Biochemist: The target is a HicA family toxin of a type II toxin-antitoxin system, from a Saprospiraceae bacterium: MSNKEKANIKTLVGEIHSLGYRVIFEKGNFQSGHCIVLDRKVIVINKFLSDKVKVLTLKDLLYQIRKEESGRGKFSVPN

The starting design is a 94-residue minibinder: GKLIRVEVFVLEDKGKYTVILDAEDREDDEDSEESYSAVVDSKDEIIKEAEKLAKKYIKATGYKIEKKPTDVPNANYKGLKPLFTRRLYIRSLN

Folding the sequences together gives this model.
């Protein structure tokens, strides 16, 4: 039982939502563990990942999104 | 009611195809038991599976189709390669 990891997942998803992305968890046969639909700002996380791997994946995505926002990337302007 | 964009897209990995539904009003947390995805072994099954997922979502929401499904260009992705995107619009009840 991993209440700490579950709470961490919820917090990370909330932070990603605040940056304009939606996160969905789906069952699939994709080995990379996730995909990003850039023009929809949607992140799909493989539901079969362990809670620990989900947390690591979400942390990395959040870092990448924030890096794009603070850097010279072509980050879309929020409404 | 609100007009809601629904998209079904297909990700290919190692000869298998994951068909996934997304919708603008879709909220999903990690604990959700609802699933709008399927894995198929053949390109021939993709359209039929996409139609099944769309019907499942419409039935679950009770919303009505407003604009019929059309194929649209895939967007850029990180991770898996998208093969196919089909878009429809539904309208919320209120």
């Amino acid at each position: 039982m991993s209440n700490k990891e579950k709470a961490n997942i919820k917090t990370l998803v909330g932070e990603i939502h605040s940056l304009g992305y939606r996160v969905i968890f789906e069952k699939g046969n994709f080995q990379s563990g996730h995909c990003i639909v850039l023009d929809r700002k949607v992140i799909v996380i493989n539901k079969f990942l362990s809670d620990k791997v989900k947390v690591l994946t979400l942390k990395d995505l959040l870092y990448q999104i924030r890096k794009e926002e603070s850097g010279r990337g072509k980050f879309s302007v929020p409404n | 009611g609100k007009l809601i964009r629904v998209e079904v897209f297909v990700l290919e990995d190692k000869g298998k195809y994951t068909v996934i539904l997304d919708a603008e009003d879709r909220e999903d947390d990690e604990d959700s038991e609802e699933s709008y995805s399927a894995v198929v072994d053949s390109k021939d099954e993709i359209i039929k599976e996409a139609e099944k997922l769309a019907k499942k979502y419409i039935k679950a929401t009770g919303y009505k189709i407003e604009k019929k499904p059309t194929d649209v260009p895939n967007a850029n992705y990180k991770g898996l390669k998208p093969l196919f995107t089909r878009r429809l619009y539904i309208r919320s009840l209120n």

Where do they meet?

Structural biologist: The binder's sheet covers the target's strands and its loop around F30, while binder loops reach target K6, K54 and I36. Every structure and binding verdict here comes from computation rather than measurement.

Biochemist: Take the starting design as the reference. What does D28Y do?

Structural biologist: Binder loop residue D28 rests against target I24. The mutant is expected to be a stronger binder and becomes the reference. Tyrosine touches both I24 and F25, a greasy patch that probably suits a ring better than a charge.

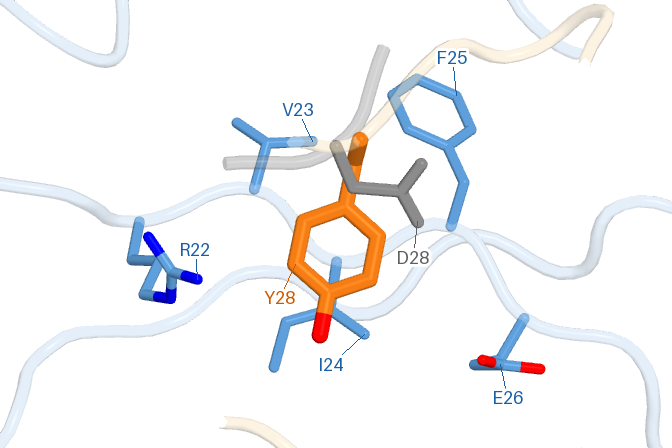
D28Y beside target I24 and F25, with the old side chain gray, the new one orange and target residues blue. These views use one predicted model apiece and draw its polar contacts as dashes; only those that persist from model to model count as bonds in the text.

Biochemist: And L80N?

Structural biologist: This loop leucine contacts target G33, C35 and V44. Predicted binding is about the same, so the reference stays. Asparagine hydrogen-bonds to the Q31 backbone and pairs backbones with H34, perhaps offsetting the lost packing.

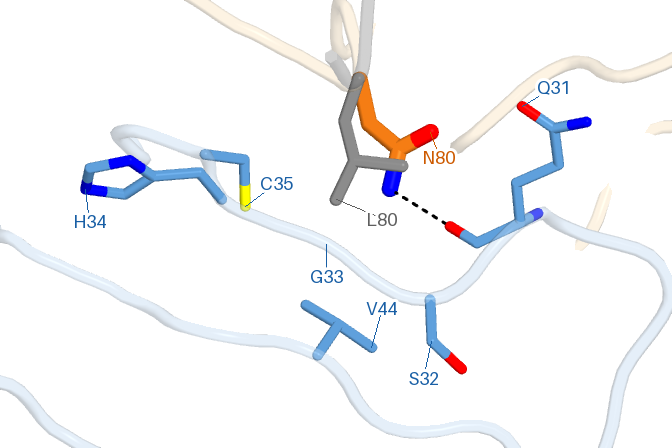
L80N with target Q31 through C35 and V44.

Biochemist: What about K16Q+R26A+R87Y?

Structural biologist: K16 and R87, on strands, touch target N29 and L38; loop residue R26 bonds to target R22 and E26. The expectation is a weaker binder. Q16 and Y87 hydrogen-bond to target N29 and R40, but alanine gives up the E26 salt bridge, one possible cost among the three substitutions.

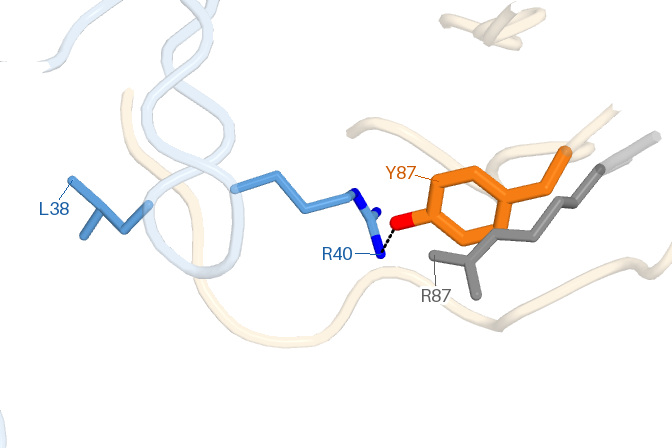
R87Y with target L38 and R40.

Biochemist: How does A75S fare?

Structural biologist: A75, in a loop, only grazes target I36. The mutant is expected to bind much like the reference. Serine finds no lasting partner, so little seems gained or lost.

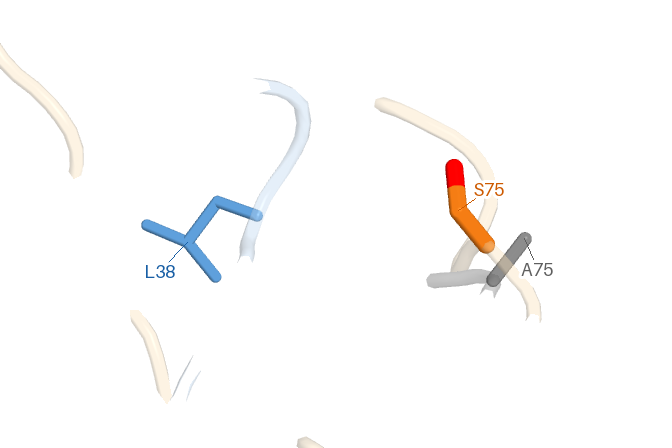
A75S near target L38.

Biochemist: What happens with L11R+Y36R+R87F?

Structural biologist: L11, on the first strand, lies against target F30 and V44, loop residue Y36 bonds through its backbone to target E26, and R87 touches target L38. This is expected to be a far weaker binder, with no reliable placement on the target. A charge in L11's hydrophobic niche is a plausible, unisolated cause.

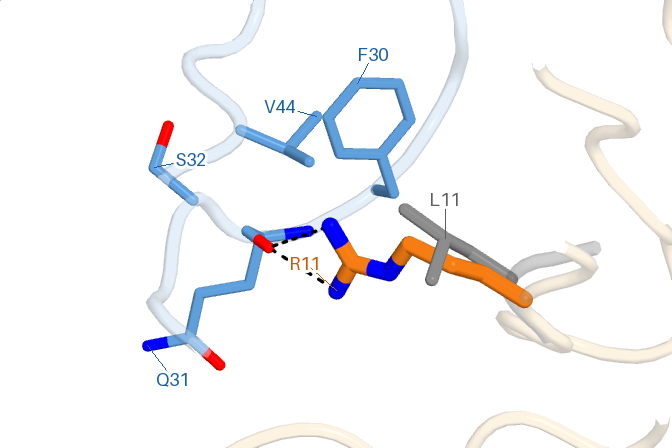
L11R near target F30 and V44.

Biochemist: And D22E?

Structural biologist: D22, on the second strand, touches target I24 and forms salt bridges with R22 and R40. A weaker binder is expected. Glutamate keeps both bridges and reaches V42, but binder L11 and Y28 each lose a hydrophobic partner, suggesting that the extra length shifts the fit.

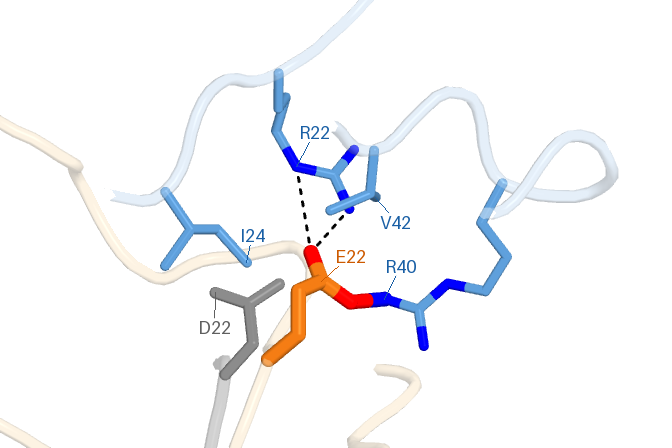
D22E among target R22, I24, R40 and V42.

Biochemist: What of D29S+E33T+K78R?

Structural biologist: All sit in loops: D29 brushes target K47, while E33 and K78 form salt bridges with target K27 and E68. Together they are expected to make a weaker binder. R78 keeps its bridge and adds I36 and L38, but S29 has no stable partner and T33 loses the K27 bridge. Removing two acids near target lysines may outweigh the gain.

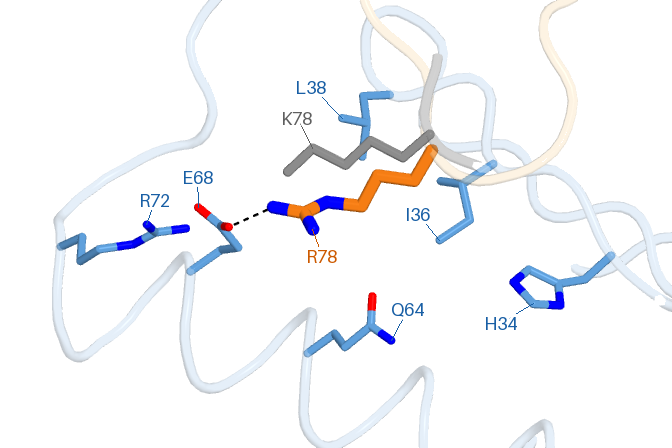
K78R with target I36, L38 and E68.

Biochemist: What does F9V do?

Structural biologist: From the first strand, F9 nestles among target I24, V37 and V44. The mutant is expected to be a weaker binder. Valine holds none of them, probably being too short to fill that space.

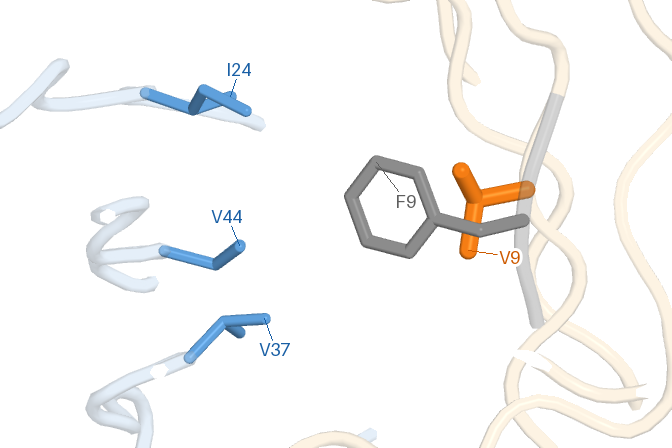
F9V facing target I24, V37 and V44.

Biochemist: And A23W?

Structural biologist: A23, on the second strand, bonds through its backbone to target R22. The prediction is a weaker binder. Tryptophan keeps that bond and adds nothing, while binder Y28 loses target I24, so the bulk may disturb its neighbors.

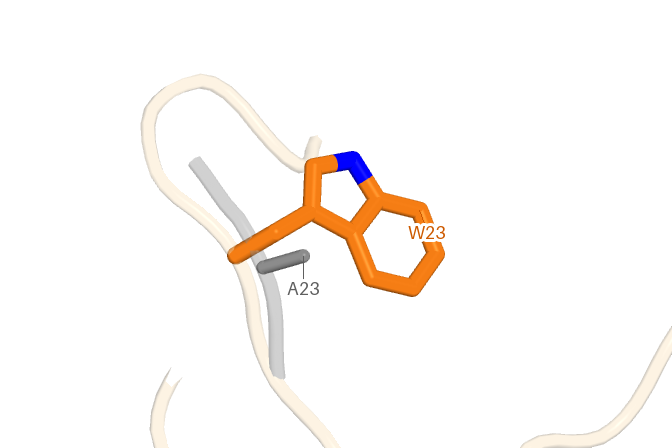
A23W, with no target residue near enough to draw.

Biochemist: How about E33L+E34P+A75L?

Structural biologist: In the loops, E33 pairs with target K27, the E34 backbone bonds to target K47, and A75 skims target I36. We expect a weaker binder. Both polar links vanish, and no new side chain packs firmly. Proline might also distort the loop, though the substitutions cannot be separated.

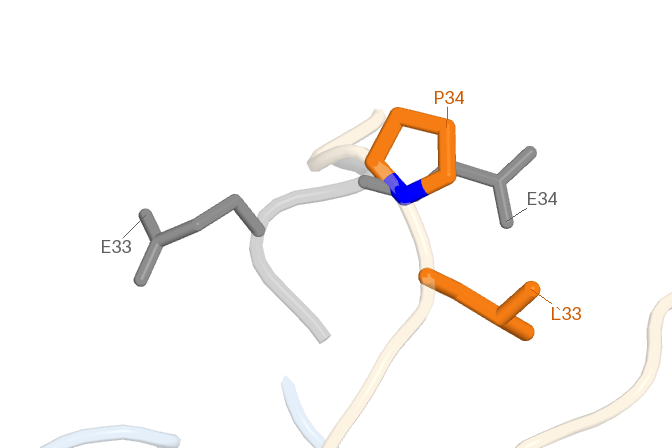
E33L+E34P, with the old binder overlaid on the new pose and no target residue within drawing range.

Biochemist: What about E24W?

Structural biologist: Loop residue E24 hardly reaches target R22. This mutant is expected to be a weaker binder. Tryptophan does lie against R22, but binder D22 loses its packing there, and an acid probably suits these basic surroundings better.

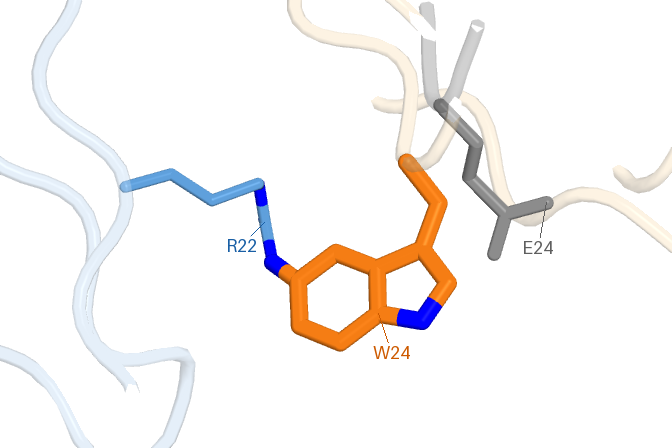
E24W beside target R22.

Biochemist: And E7I+D22N+D31E?

Structural biologist: E7, on the first strand, touches target L38 and pairs with R40. D22 bridges target R22 and R40, and loop residue D31 pairs with target K6 but lies near the like-charged D51. The trio is expected to be a stronger binder and becomes the reference. I7 contacts target V37 and L38, N22 keeps I24, and E31 only brushes K6 and K10. Hydrophobic packing and less repulsion may outweigh the lost salt bridges, but no substitution can be credited alone.

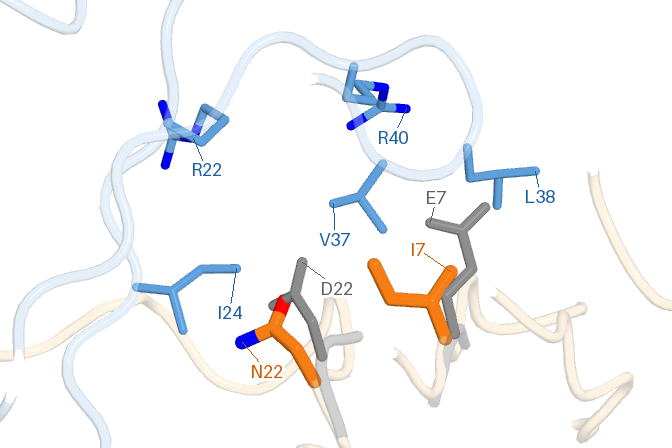
D22N and E7I with target R22, I24, V37, L38 and R40.

Biochemist: What does L11F do?

Structural biologist: L11 still sits against target F30 and V44. A far weaker binder is expected. Phenylalanine keeps both partners, and binder R5 loses a hydrogen bond to target L38, which hardly explains so large a drop. The niche may be too tight for a ring.

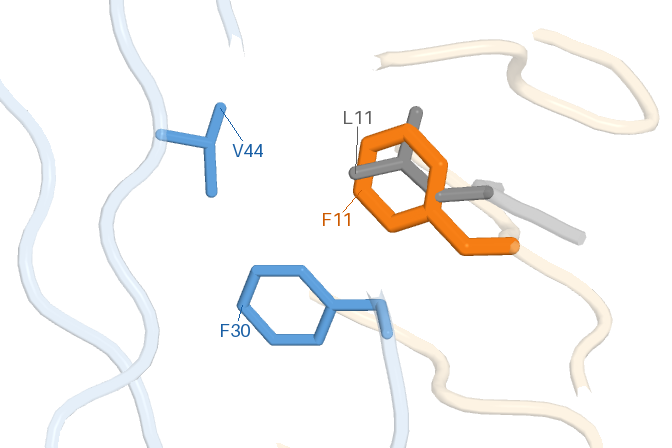
L11F with target F30 and V44.

Biochemist: And S35G?

Structural biologist: This loop serine hydrogen-bonds to target E26. The mutant is expected to be a weaker binder. Glycine has no hydroxyl to offer, scarcely meets E26 and may loosen the loop.

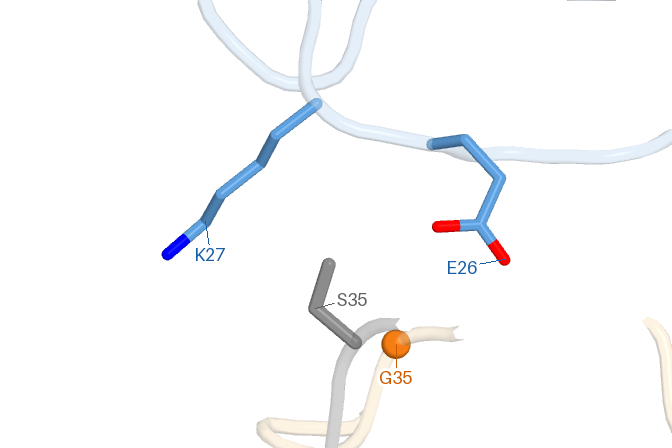
S35G near target E26 and K27.

Biochemist: What happens with N22D+S32D+L80N?

Structural biologist: N22 touches target I24, the S32 loop backbone bonds to target K47, and L80 covers target S32, G33, C35 and V44, pairing backbones with H34. The expected result is a weaker binder. D22 regains its salt bridges and D32 keeps the backbone bond, but N80 has no firm partner. L80N was neutral in an earlier reference, so it cannot simply take the blame.

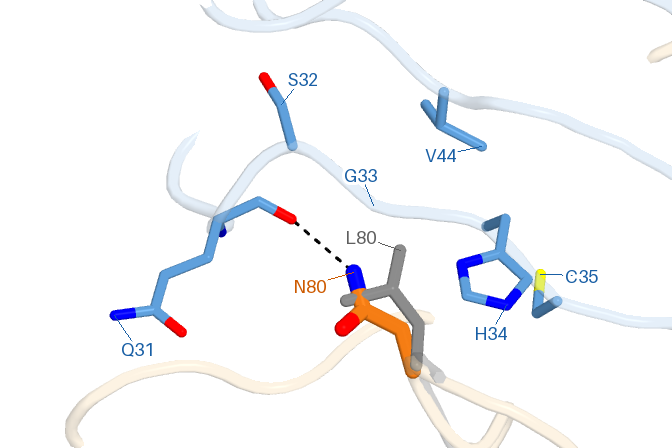
L80N with target Q31 through C35 and V44.

Biochemist: How does L21K+S37D+V39I fare?

Structural biologist: All are strand residues. L21 grazes target E26, S37 hydrogen-bonds to E26 and the K27 backbone, and V39 meets target G28 and N29. The mutant is expected to be a far weaker binder, and no trustworthy complex emerges. Aspartate could repel E26, though either other substitution might contribute.

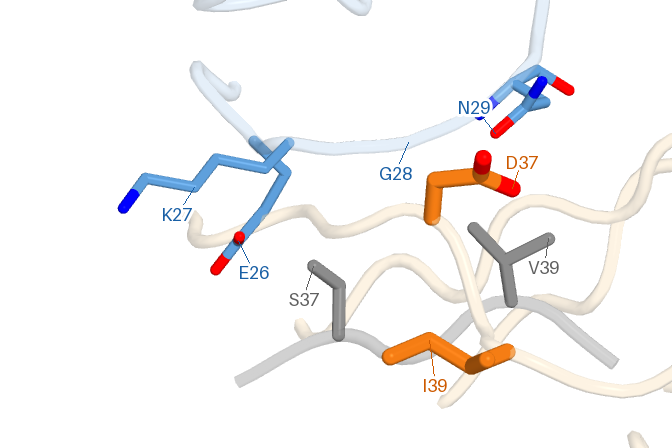
S37D and V39I overlaid on the reference pose, with target E26 through N29.

Biochemist: And I7L?

Structural biologist: I7 leans on target V37 and L38. Leucine is expected to give a stronger binder, and this becomes the reference. Its partners are unchanged, but binder E24 and E27 gain hydrogen bonds to target R22 and H17. The different branching may let the binder settle better.

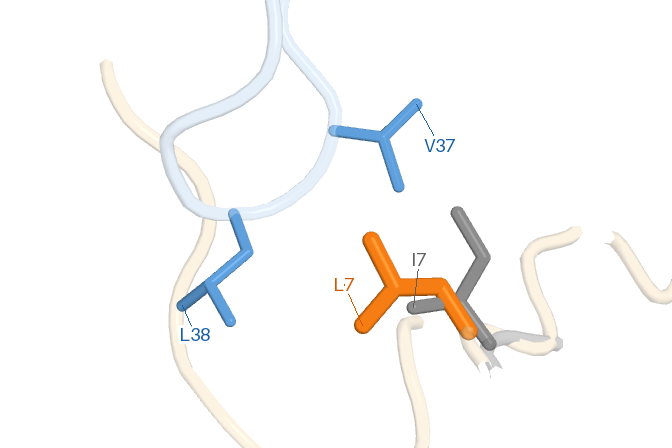
I7L against target V37 and L38.

Biochemist: What about E24R?

Structural biologist: E24 now bonds through its backbone to target R22 and forms a salt bridge with R40, though D39 is close. The expectation is a weaker binder. Arginine sets a positive charge beside R40, probably turning attraction into repulsion, and binder E27 loses target H17.

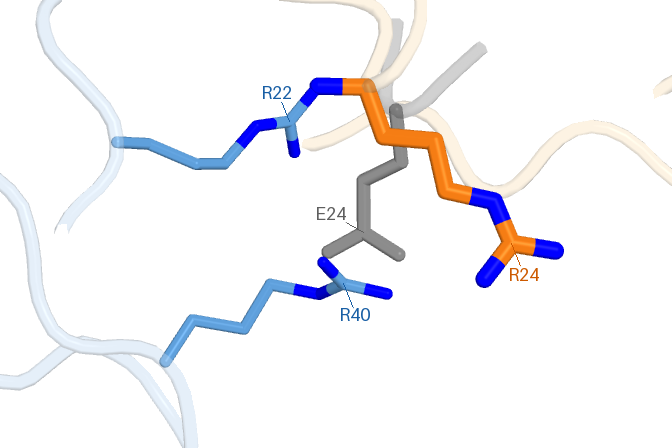
E24R with target R22 and R40.

Biochemist: And E27Y+E30Y+S35G?

Structural biologist: In the loop, E27 hydrogen-bonds to target H17 and the V23 backbone. E30 bridges target K6 and K54 while touching I9 and F25, and S35 bonds to target E26. This is expected to be a far weaker binder. Y27 finds no stable contact, Y30 packs without the salt bridges, and G35 loses its hydrogen bond. S35G alone already lowers predicted binding; losing both acids probably adds to that.

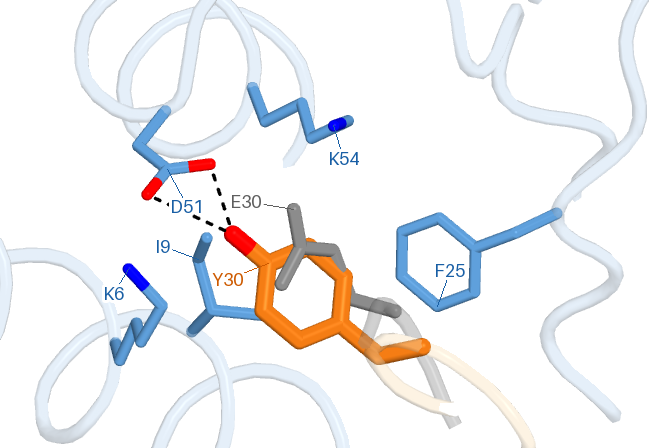
E30Y among target K6, I9, F25, D51 and K54.

Biochemist: Which design comes out best?

Structural biologist: The one carrying E7L+D22N+D28Y+D31E, expected to be a far stronger binder than the start, with a confidently modelled interface: GKLIRVLVFVLEDKGKYTVILNAEDREYDEESEESYSAVVDSKDEIIKEAEKLAKKYIKATGYKIEKKPTDVPNANYKGLKPLFTRRLYIRSLN

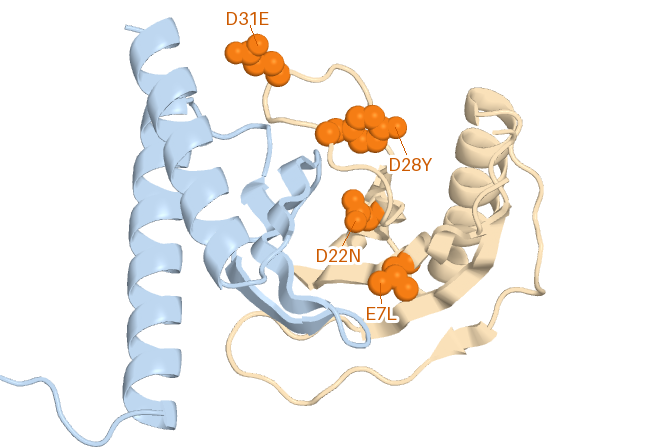
The final complex, with the target pale blue, the binder pale orange and side chains that differ from the start as orange spheres.

Biochemist: So what does this target want from a binder?

Structural biologist: The predictions favor a well-fitted hydrophobic first strand: leucine at 7 against target V37 and L38, phenylalanine at 9 among I24, V37 and V44, and leucine at 11 against F30 and V44. Around it, they favor polar partners: binder E24 for target R40, S35 for E26 and, judging from combined substitutions, S37 for E26, E27 for H17, and E30 for K6 and K54.

Tyrosine beats aspartate at binder position 28, although it has no firm target contact in the final model. N22 and E31 are supported only as part of a group, while positions 75 and 80 each tolerate a polar replacement made alone. The predictions argue against shrinking F9, enlarging L11, putting tryptophan at 23 or 24, placing a positive charge beside target R40, or stripping the loop of its polar partners.